# Editing a minibinder against a glyoxalase-family protein

The target was a glyoxalase/bleomycin resistance protein/dioxygenase: MWSGSVIFLGTNDLEKVHDFYHNVLQLPLFKDQGACRIYEIPGGGMIGFCTHMEVKSEGKAPIITLLTEEVDRAYGSLIDNGYQPFNKPKTNPDFKIYHFFSEDPNGYSLEIQKFLD

The starting design was a 92-residue minibinder: GPMPPESMARVLRIAEEAVAEARQRDAARGTTRLGEIAQELLDALRALQRGRATVAEVNAVVSEHIRQYGDEVDDELIRSLMAIRRVLFAAQ

Predicted complex (target, then binder):
Amino acid sequence: MWSGSVIFLGTNDLEKVHDFYHNVLQLPLFKDQGACRIYEIPGGGMIGFCTHMEVKSEGKAPIITLLTEEVDRAYGSLIDNGYQPFNKPKTNPDFKIYHFFSEDPNGYSLEIQKFLD
Amino acid sequence: GPMPPESMARVLRIAEEAVAEARQRDAARGTTRLGEIAQELLDALRALQRGRATVAEVNAVVSEHIRQYGDEVDDELIRSLMAIRRVLFAAQ
């Protein structure tokens, strides 16, 4: 029945989005619709950013979580490209994850993590 | 520029909740450290509310907190910092 999913978020700057998600984070561009660009997450799902939607967050939501076995490499890549994560990768034993927090160019909360179980 | 009243109310609520929750986690661990860190952010935001600091000055405090304390604090306080930063960023 279902063949996939896309989560859409707002942005004011598609070029900063592309530089971050495609060029730095290596997510393939799935589709460019002019007002929106959609990026593929190879492990499953897609994330899109649209200029006709507001950049909007409430409290601690949303969190964009990208899963990878190479958490340390992703952290280093952000540093090398001039970004400053909130913290170094560390284990959270309550959730059995190895992860760190950062943010994307829109100010959305970003988490890069792997599951340890 | 000046912070919209609804944004100011929102960021103060986030910071007040962060302090209360940090102190609760501190008590479970026999420490005061998370609460002390969160209180510094709340004090900076109250100075902003009272006109004794600018949005830019408080953004600098938040950035310094990330640089100085990001590796020391727990995930829940980091999430509160992120939420505060987002509101302040939108106000610039």

The site was a patch of strands and loops where the target's aromatic Phe86 and Phe101 lay among polar and charged residues, including Lys60, Asn87, Lys88, Lys90 and Glu103. The binder met it mainly with helix 4, helped by helix 3, the loop between them and a contact from helix 1.

All structures and binding effects described here were computed, not measured. Each mutant was compared with the template, meaning the best design up to that point.

1. Applied to the starting design, I78L strongly favored predicted binding, and this mutant became the template. On helix 4, both isoleucine and leucine rested against the target's Phe86, Asn87 and Phe101. Nearby, binder Ala83 gained a contact with target Gly59, while binder Glu76 and Arg79 lost theirs with target Lys60. The contacts alone did not explain the gain. Leucine branches farther from the backbone, which may have suited both the helix and the aromatic surface.

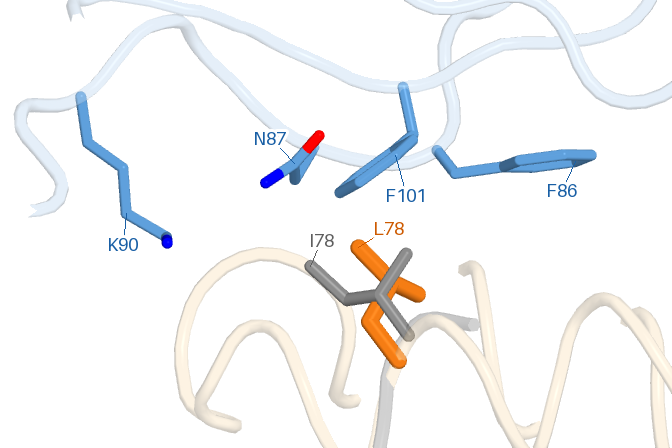
I78L, with the old side chain in gray, the new one in orange, and target Phe86, Asn87, Lys90 and Phe101 in blue. Each close-up shows one of several predicted models, with close polar atoms joined by dashes; some don't hold up in repeat predictions, and the text doesn't count them.

2. One would expect the L78Y mutant to bind far more weakly than the template. Leucine had fitted against the target's Phe86, Asn87 and Phe101, whereas the tyrosine version could not be placed reliably. A rigid ring tipped with a hydroxyl may have been too large for that space, though there were no trustworthy contacts to confirm it.

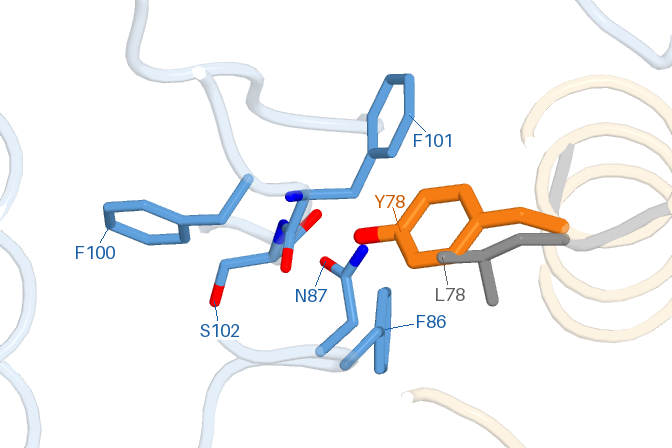
L78Y laid onto the template's pose, near target Phe86, Asn87 and Phe101.

3. When G70R was introduced into the template, modelled binding declined sharply. Gly70, on helix 3, had only grazed the target's Phe86 and Asn87. Arginine pressed against both, but brought its positive charge close to target Lys88, and binder Asp71 lost its packing and backbone hydrogen bond with that lysine. These costs probably outweighed gains elsewhere, including a salt bridge from binder Glu21 to target Lys60.

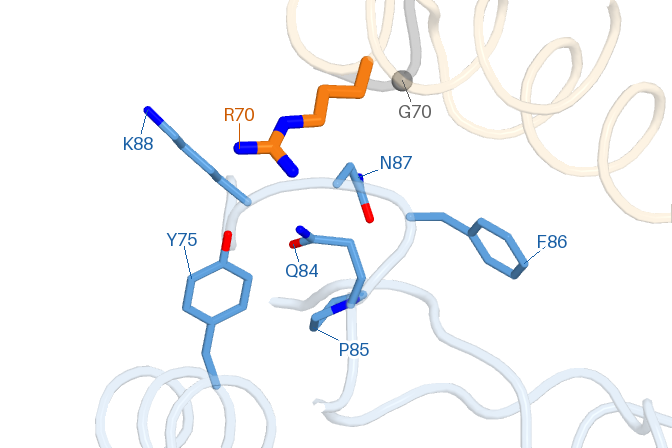
G70R beside the target's Phe86, Asn87 and Lys88.

4. As a result of D75E, a great deal of predicted affinity was lost. Asp75, on helix 4, had formed a salt bridge with target Lys90, hydrogen-bonded to target Asn92 and His99, and leaned on target Phe101. Glutamate kept the hydrogen bonds but gave up the salt bridge and the ring contact, and binder Leu78 came off target Phe86. With the charge unchanged, the extra methylene was the likely problem.

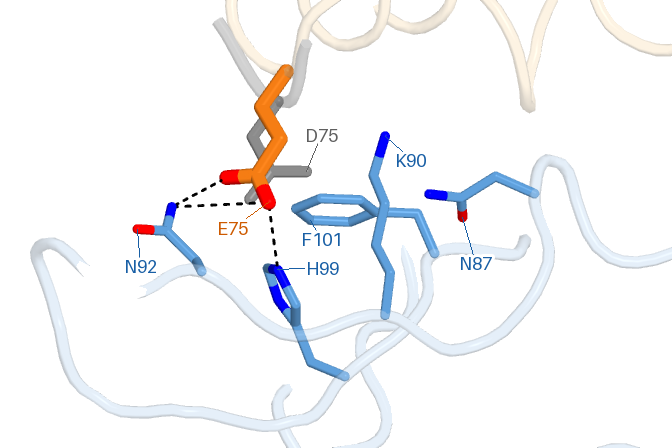
D75E among the target's Lys90, Asn92, His99 and Phe101.

5. Following G70S, the complex was predicted to be less stable. Serine settled against target Asn87, but binder Asp71 again let go of target Lys88, and binder Leu78 lost target Phe86. New helix 4 contacts with the target's Lys60 and Ile63 did not compensate. Since even a small, neutral side chain disturbed Asp71, glycine's value may have been that it left room for the target's loop.

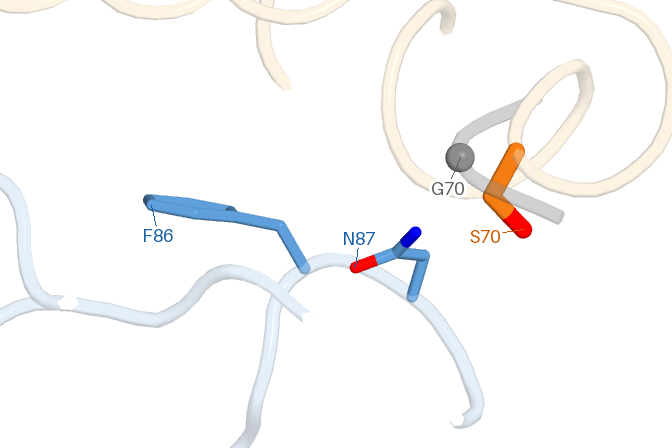
G70S next to target Phe86 and Asn87.

6. Once it carried D75Q, the binder was expected to hold the target far more loosely. No dependable pose emerged, so glutamine's contacts were unknown. Being neutral, it could not reproduce aspartate's salt bridge with target Lys90, and its greater length may also have been awkward beside the target's Asn92 and His99.

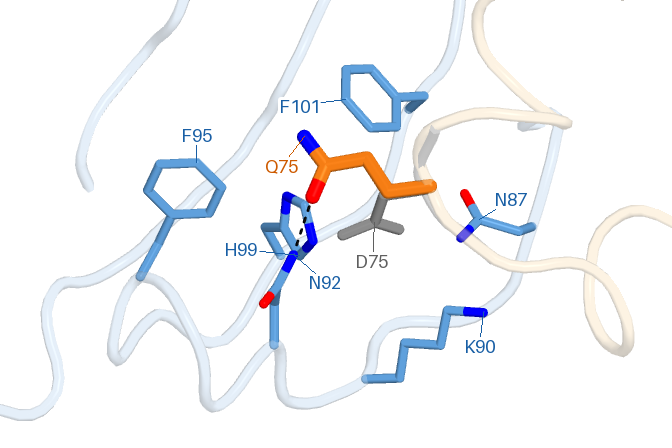
D75Q with the target's Lys90, Asn92, His99 and Phe101.

7. Applied to the template, A83N disfavored computed binding. Ala83, on helix 4, had sat against the target's loop residues Gly59 and Lys60, and asparagine kept only the Gly59 contact. An amide is costly to pull out of water without a hydrogen bond in return, so alanine's methyl group was plausibly the better match.

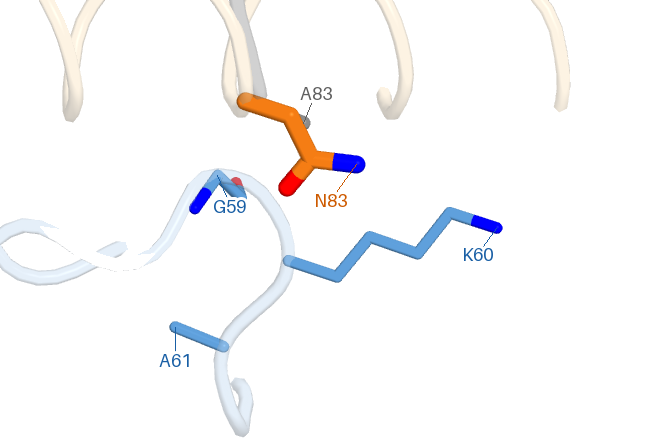
A83N alongside target Gly59, Lys60 and Ala61.

8. The L78Q mutant would be expected to bind more weakly than the template. Glutamine hydrogen-bonded to target Asn87 and still touched target Phe101, but lacked leucine's contact with target Phe86. Elsewhere, helix 4 picked up contacts with target Lys60, while binder Arg86 lost a hydrogen bond to target Ser57. The new polar bond apparently did not repay the loss of hydrophobic packing across both rings.

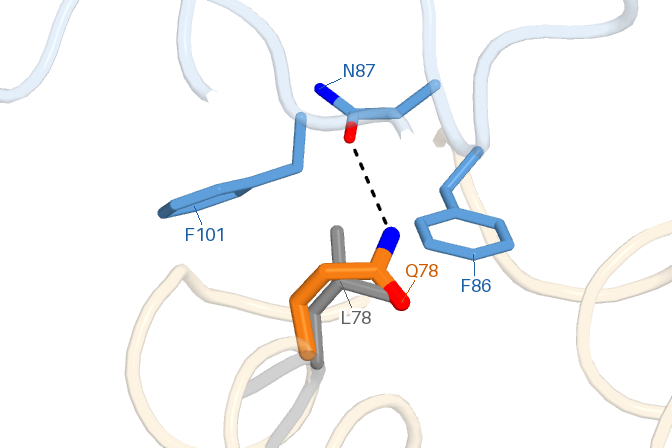
L78Q by the target's Phe86, Asn87 and Phe101.

9. When R79M was introduced, predicted binding improved, and the edit joined I78L in the template. Arg79, on helix 4, had touched only target Phe101, whereas methionine lay against target Lys60 as well. Binder Glu76 regained its salt bridge with that lysine, although binder Ala83 lost contact with it. A flexible, uncharged side chain probably suited a spot between an aromatic ring and a lysine better than another positive charge did.

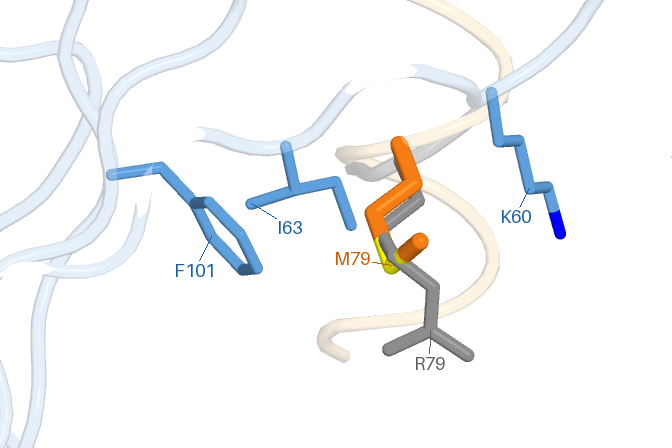
R79M with target Lys60, Ile63 and Phe101.

10. As a result of D75Y, computed affinity fell steeply. Tyrosine retained the contact with target Phe101 but none of aspartate's polar links to the target's Lys90, Asn92 and His99, and binder Leu78 slipped off target Phe86. Together with the glutamate and glutamine mutants, this suggested that the position called for a short, negatively charged side chain.

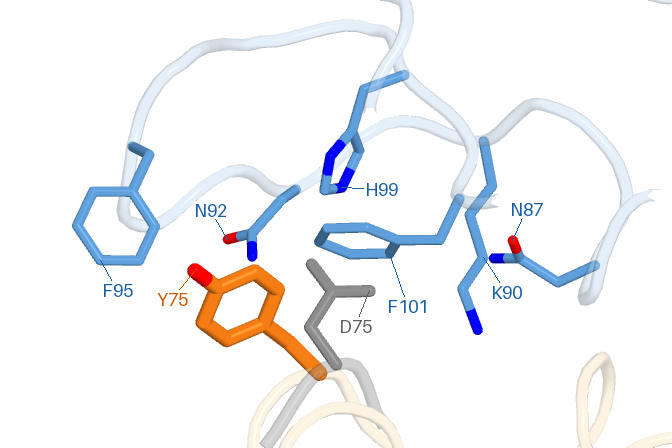
D75Y near the target's Lys90, Asn92, His99 and Phe101.

11. Following L78V, the modelled complex was much less stable. Valine still reached the target's Phe86 and Phe101 but no longer met target Asn87, and binder Asp75 lost its salt bridge with target Lys90. Valine is shorter than leucine and, like the original isoleucine, branches right beside the backbone. Being hydrophobic seemed insufficient without a matching shape.

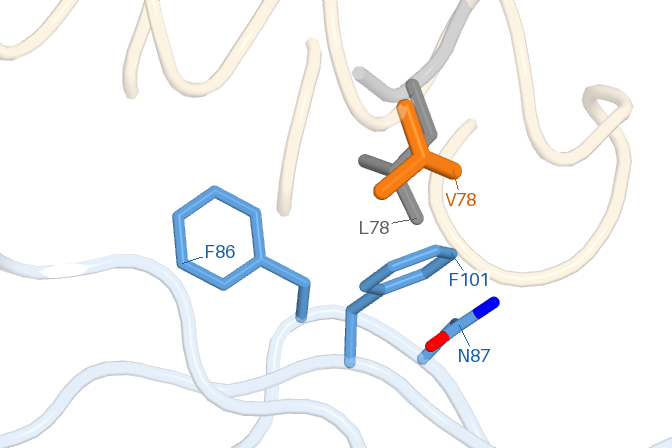
L78V beside target Phe86, Asn87 and Phe101.

12. With L78S in place, the binder was predicted to bind more loosely. Serine also kept both target phenylalanines while losing target Asn87, and the bridge from binder Asp75 to target Lys90 broke again. Binder Leu81 gained a contact with target Phe86 as binder Arg85 lost one. The penalty was smaller than valine's, which the contacts did not explain, though serine's lack of branching may have helped.

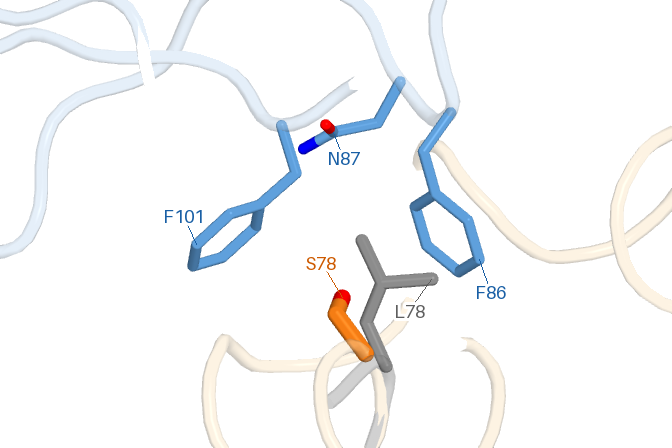
L78S with the target's Phe86, Asn87 and Phe101.

13. Applied to the template, D74E was essentially binding-neutral in the prediction and was not kept. The position lay in the binder's loop just before helix 4, and neither acid made a lasting contact with the target. The lengthening that had been so costly at position 75 was tolerated one residue away, presumably because there was no precise pairing to upset.

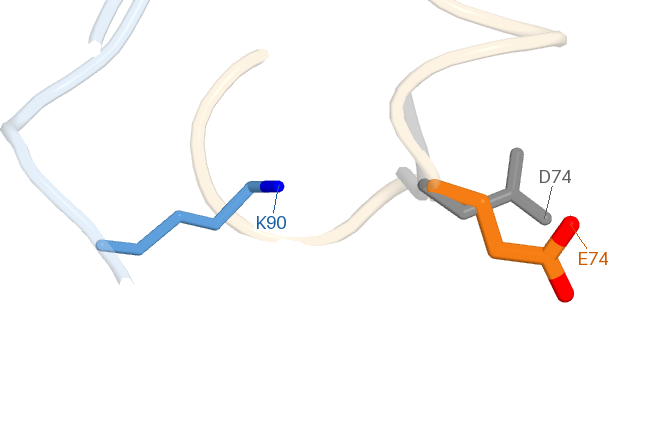
D74E shown with target Lys90.

14. One would expect the L78W mutant to bind much more weakly than the template. Tryptophan touched the same target residues as leucine: Phe86, Asn87 and Phe101. However, binder Asp71 lost both its packing against target Lys88 and its hydrogen bond to that residue's backbone. The bulky indole may have kept its own contacts while wedging the neighboring part of the interface apart.

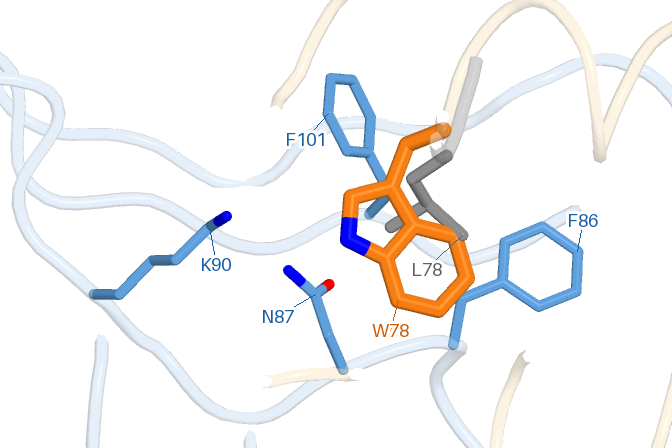
L78W among target Phe86, Asn87, Lys90 and Phe101.

15. When R10K was introduced, modelled binding held roughly steady, and the template kept its arginine. From helix 1, either side chain formed a salt bridge with target Glu58. Lysine's amine appeared to serve about as well as arginine's guanidinium group, suggesting that this pairing was not fussy about shape.

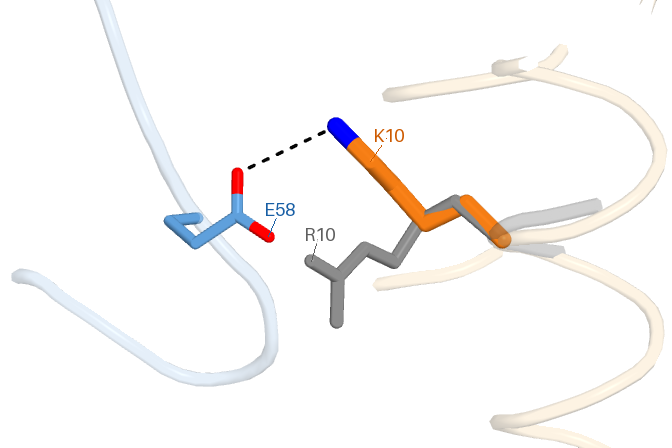
R10K next to the target's Glu58.

16. As a result of F89K, predicted affinity was gained, and the edit was carried into the template. Phe89, near the end of helix 4, had made no consistent target contact, and lysine only brushed target Glu103. So faint a contact did not establish a cause. Lysine may have offered a loose attraction to the glutamate, or been better suited than a hydrophobic ring to the edge of the interface.

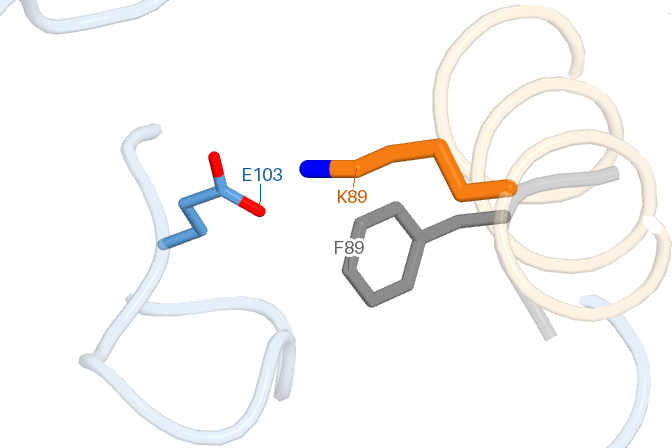
F89K shown with the target's Glu103.

17. Following L78R, the complex was computed to be far less stable. Arginine kept contact with the target's Asn87 and Phe101, lost target Phe86, and placed a positive charge near target Lys90, whose salt bridge with binder Asp75 disappeared. Repulsion and poorer hydrophobic packing probably outweighed a new bridge between binder Lys89 and target Glu103.

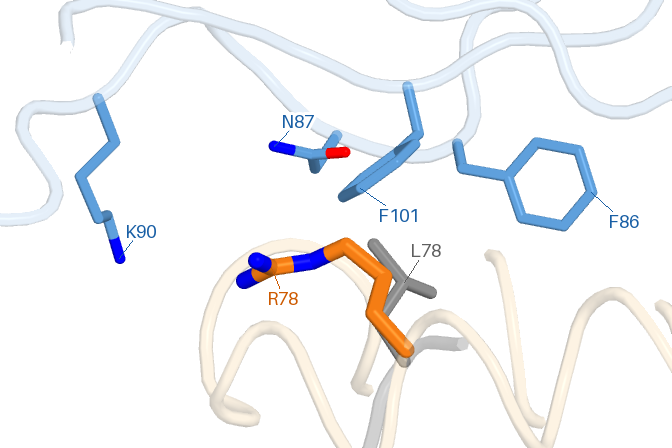
L78R near target Phe86, Asn87, Lys90 and Phe101.

18. Once it carried S80T, the binder was expected to bind much as before, so the template was left unchanged. At this helix 4 position, serine and threonine both just skimmed target Lys60. The added methyl group seemed to find little either to rest on or to collide with.

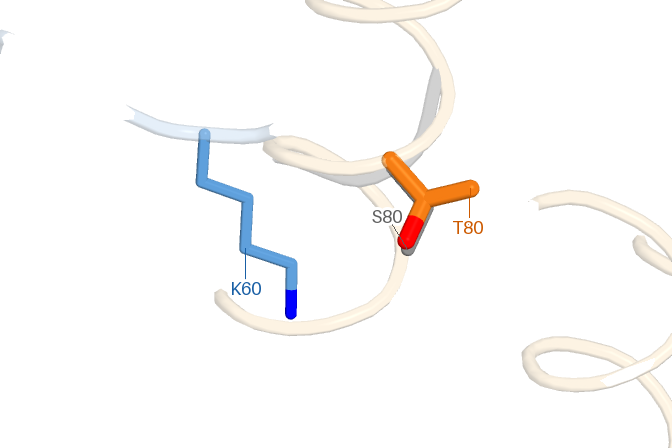
S80T beside target Lys60.

19. Applied to the template, R86I disfavored predicted binding. Arg86, on helix 4, had lain against target Ser57 and hydrogen-bonded to target Ser109 and the backbone of target Gly59. Isoleucine touched the target's Ser57 and Gly107, but its side chain could form no hydrogen bonds. That loss likely mattered more than the contacts gained between binder Lys89 and target Glu103, and between binder Ala83 and target Lys60.

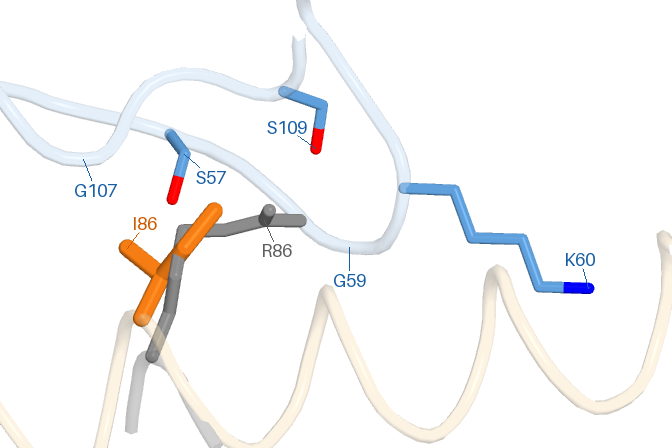
R86I with the target's Ser57, Gly59, Gly107 and Ser109.

The best design overall was I78L+R79M+F89K. It was predicted to bind far better than the starting design, and its interface was modelled with confidence.

Its sequence was: GPMPPESMARVLRIAEEAVAEARQRDAARGTTRLGEIAQELLDALRALQRGRATVAEVNAVVSEHIRQYGDEVDDELLMSLMAIRRVLKAAQ

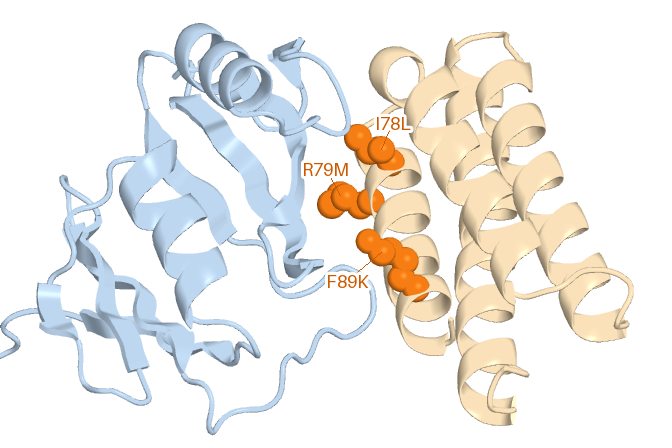
The whole final complex, with the target in pale blue, the binder in pale orange and the side chains of I78L+R79M+F89K as orange spheres.

For this target, the predictions favored a closely fitted hydrophobic center, with binder Leu78, Met79, Met82 and Ile66 covering the target's Phe86 and Phe101. Position 78 preferred leucine over every alternative tried, whether smaller, aromatic, polar, charged or branched beside the backbone. Position 79, next to target Lys60, did better with methionine than with arginine.

Around that center, they favored polar side chains of suitable reach. Binder position 75 wanted the short aspartate for the target's Lys90, Asn92 and His99, and position 86 preferred hydrogen-bonding arginine to isoleucine. Binder Gly70 and Ala83 were best left small, and lysine beat phenylalanine at position 89. Conservative swaps at binder positions 10, 74 and 80 made little difference.

The things to avoid were positive charge near the target's Lys88 or Lys90, and any edit that pulled binder Asp71 or Asp75 away from those lysines. Wherever either link broke, predicted binding fell, even when new contacts appeared elsewhere.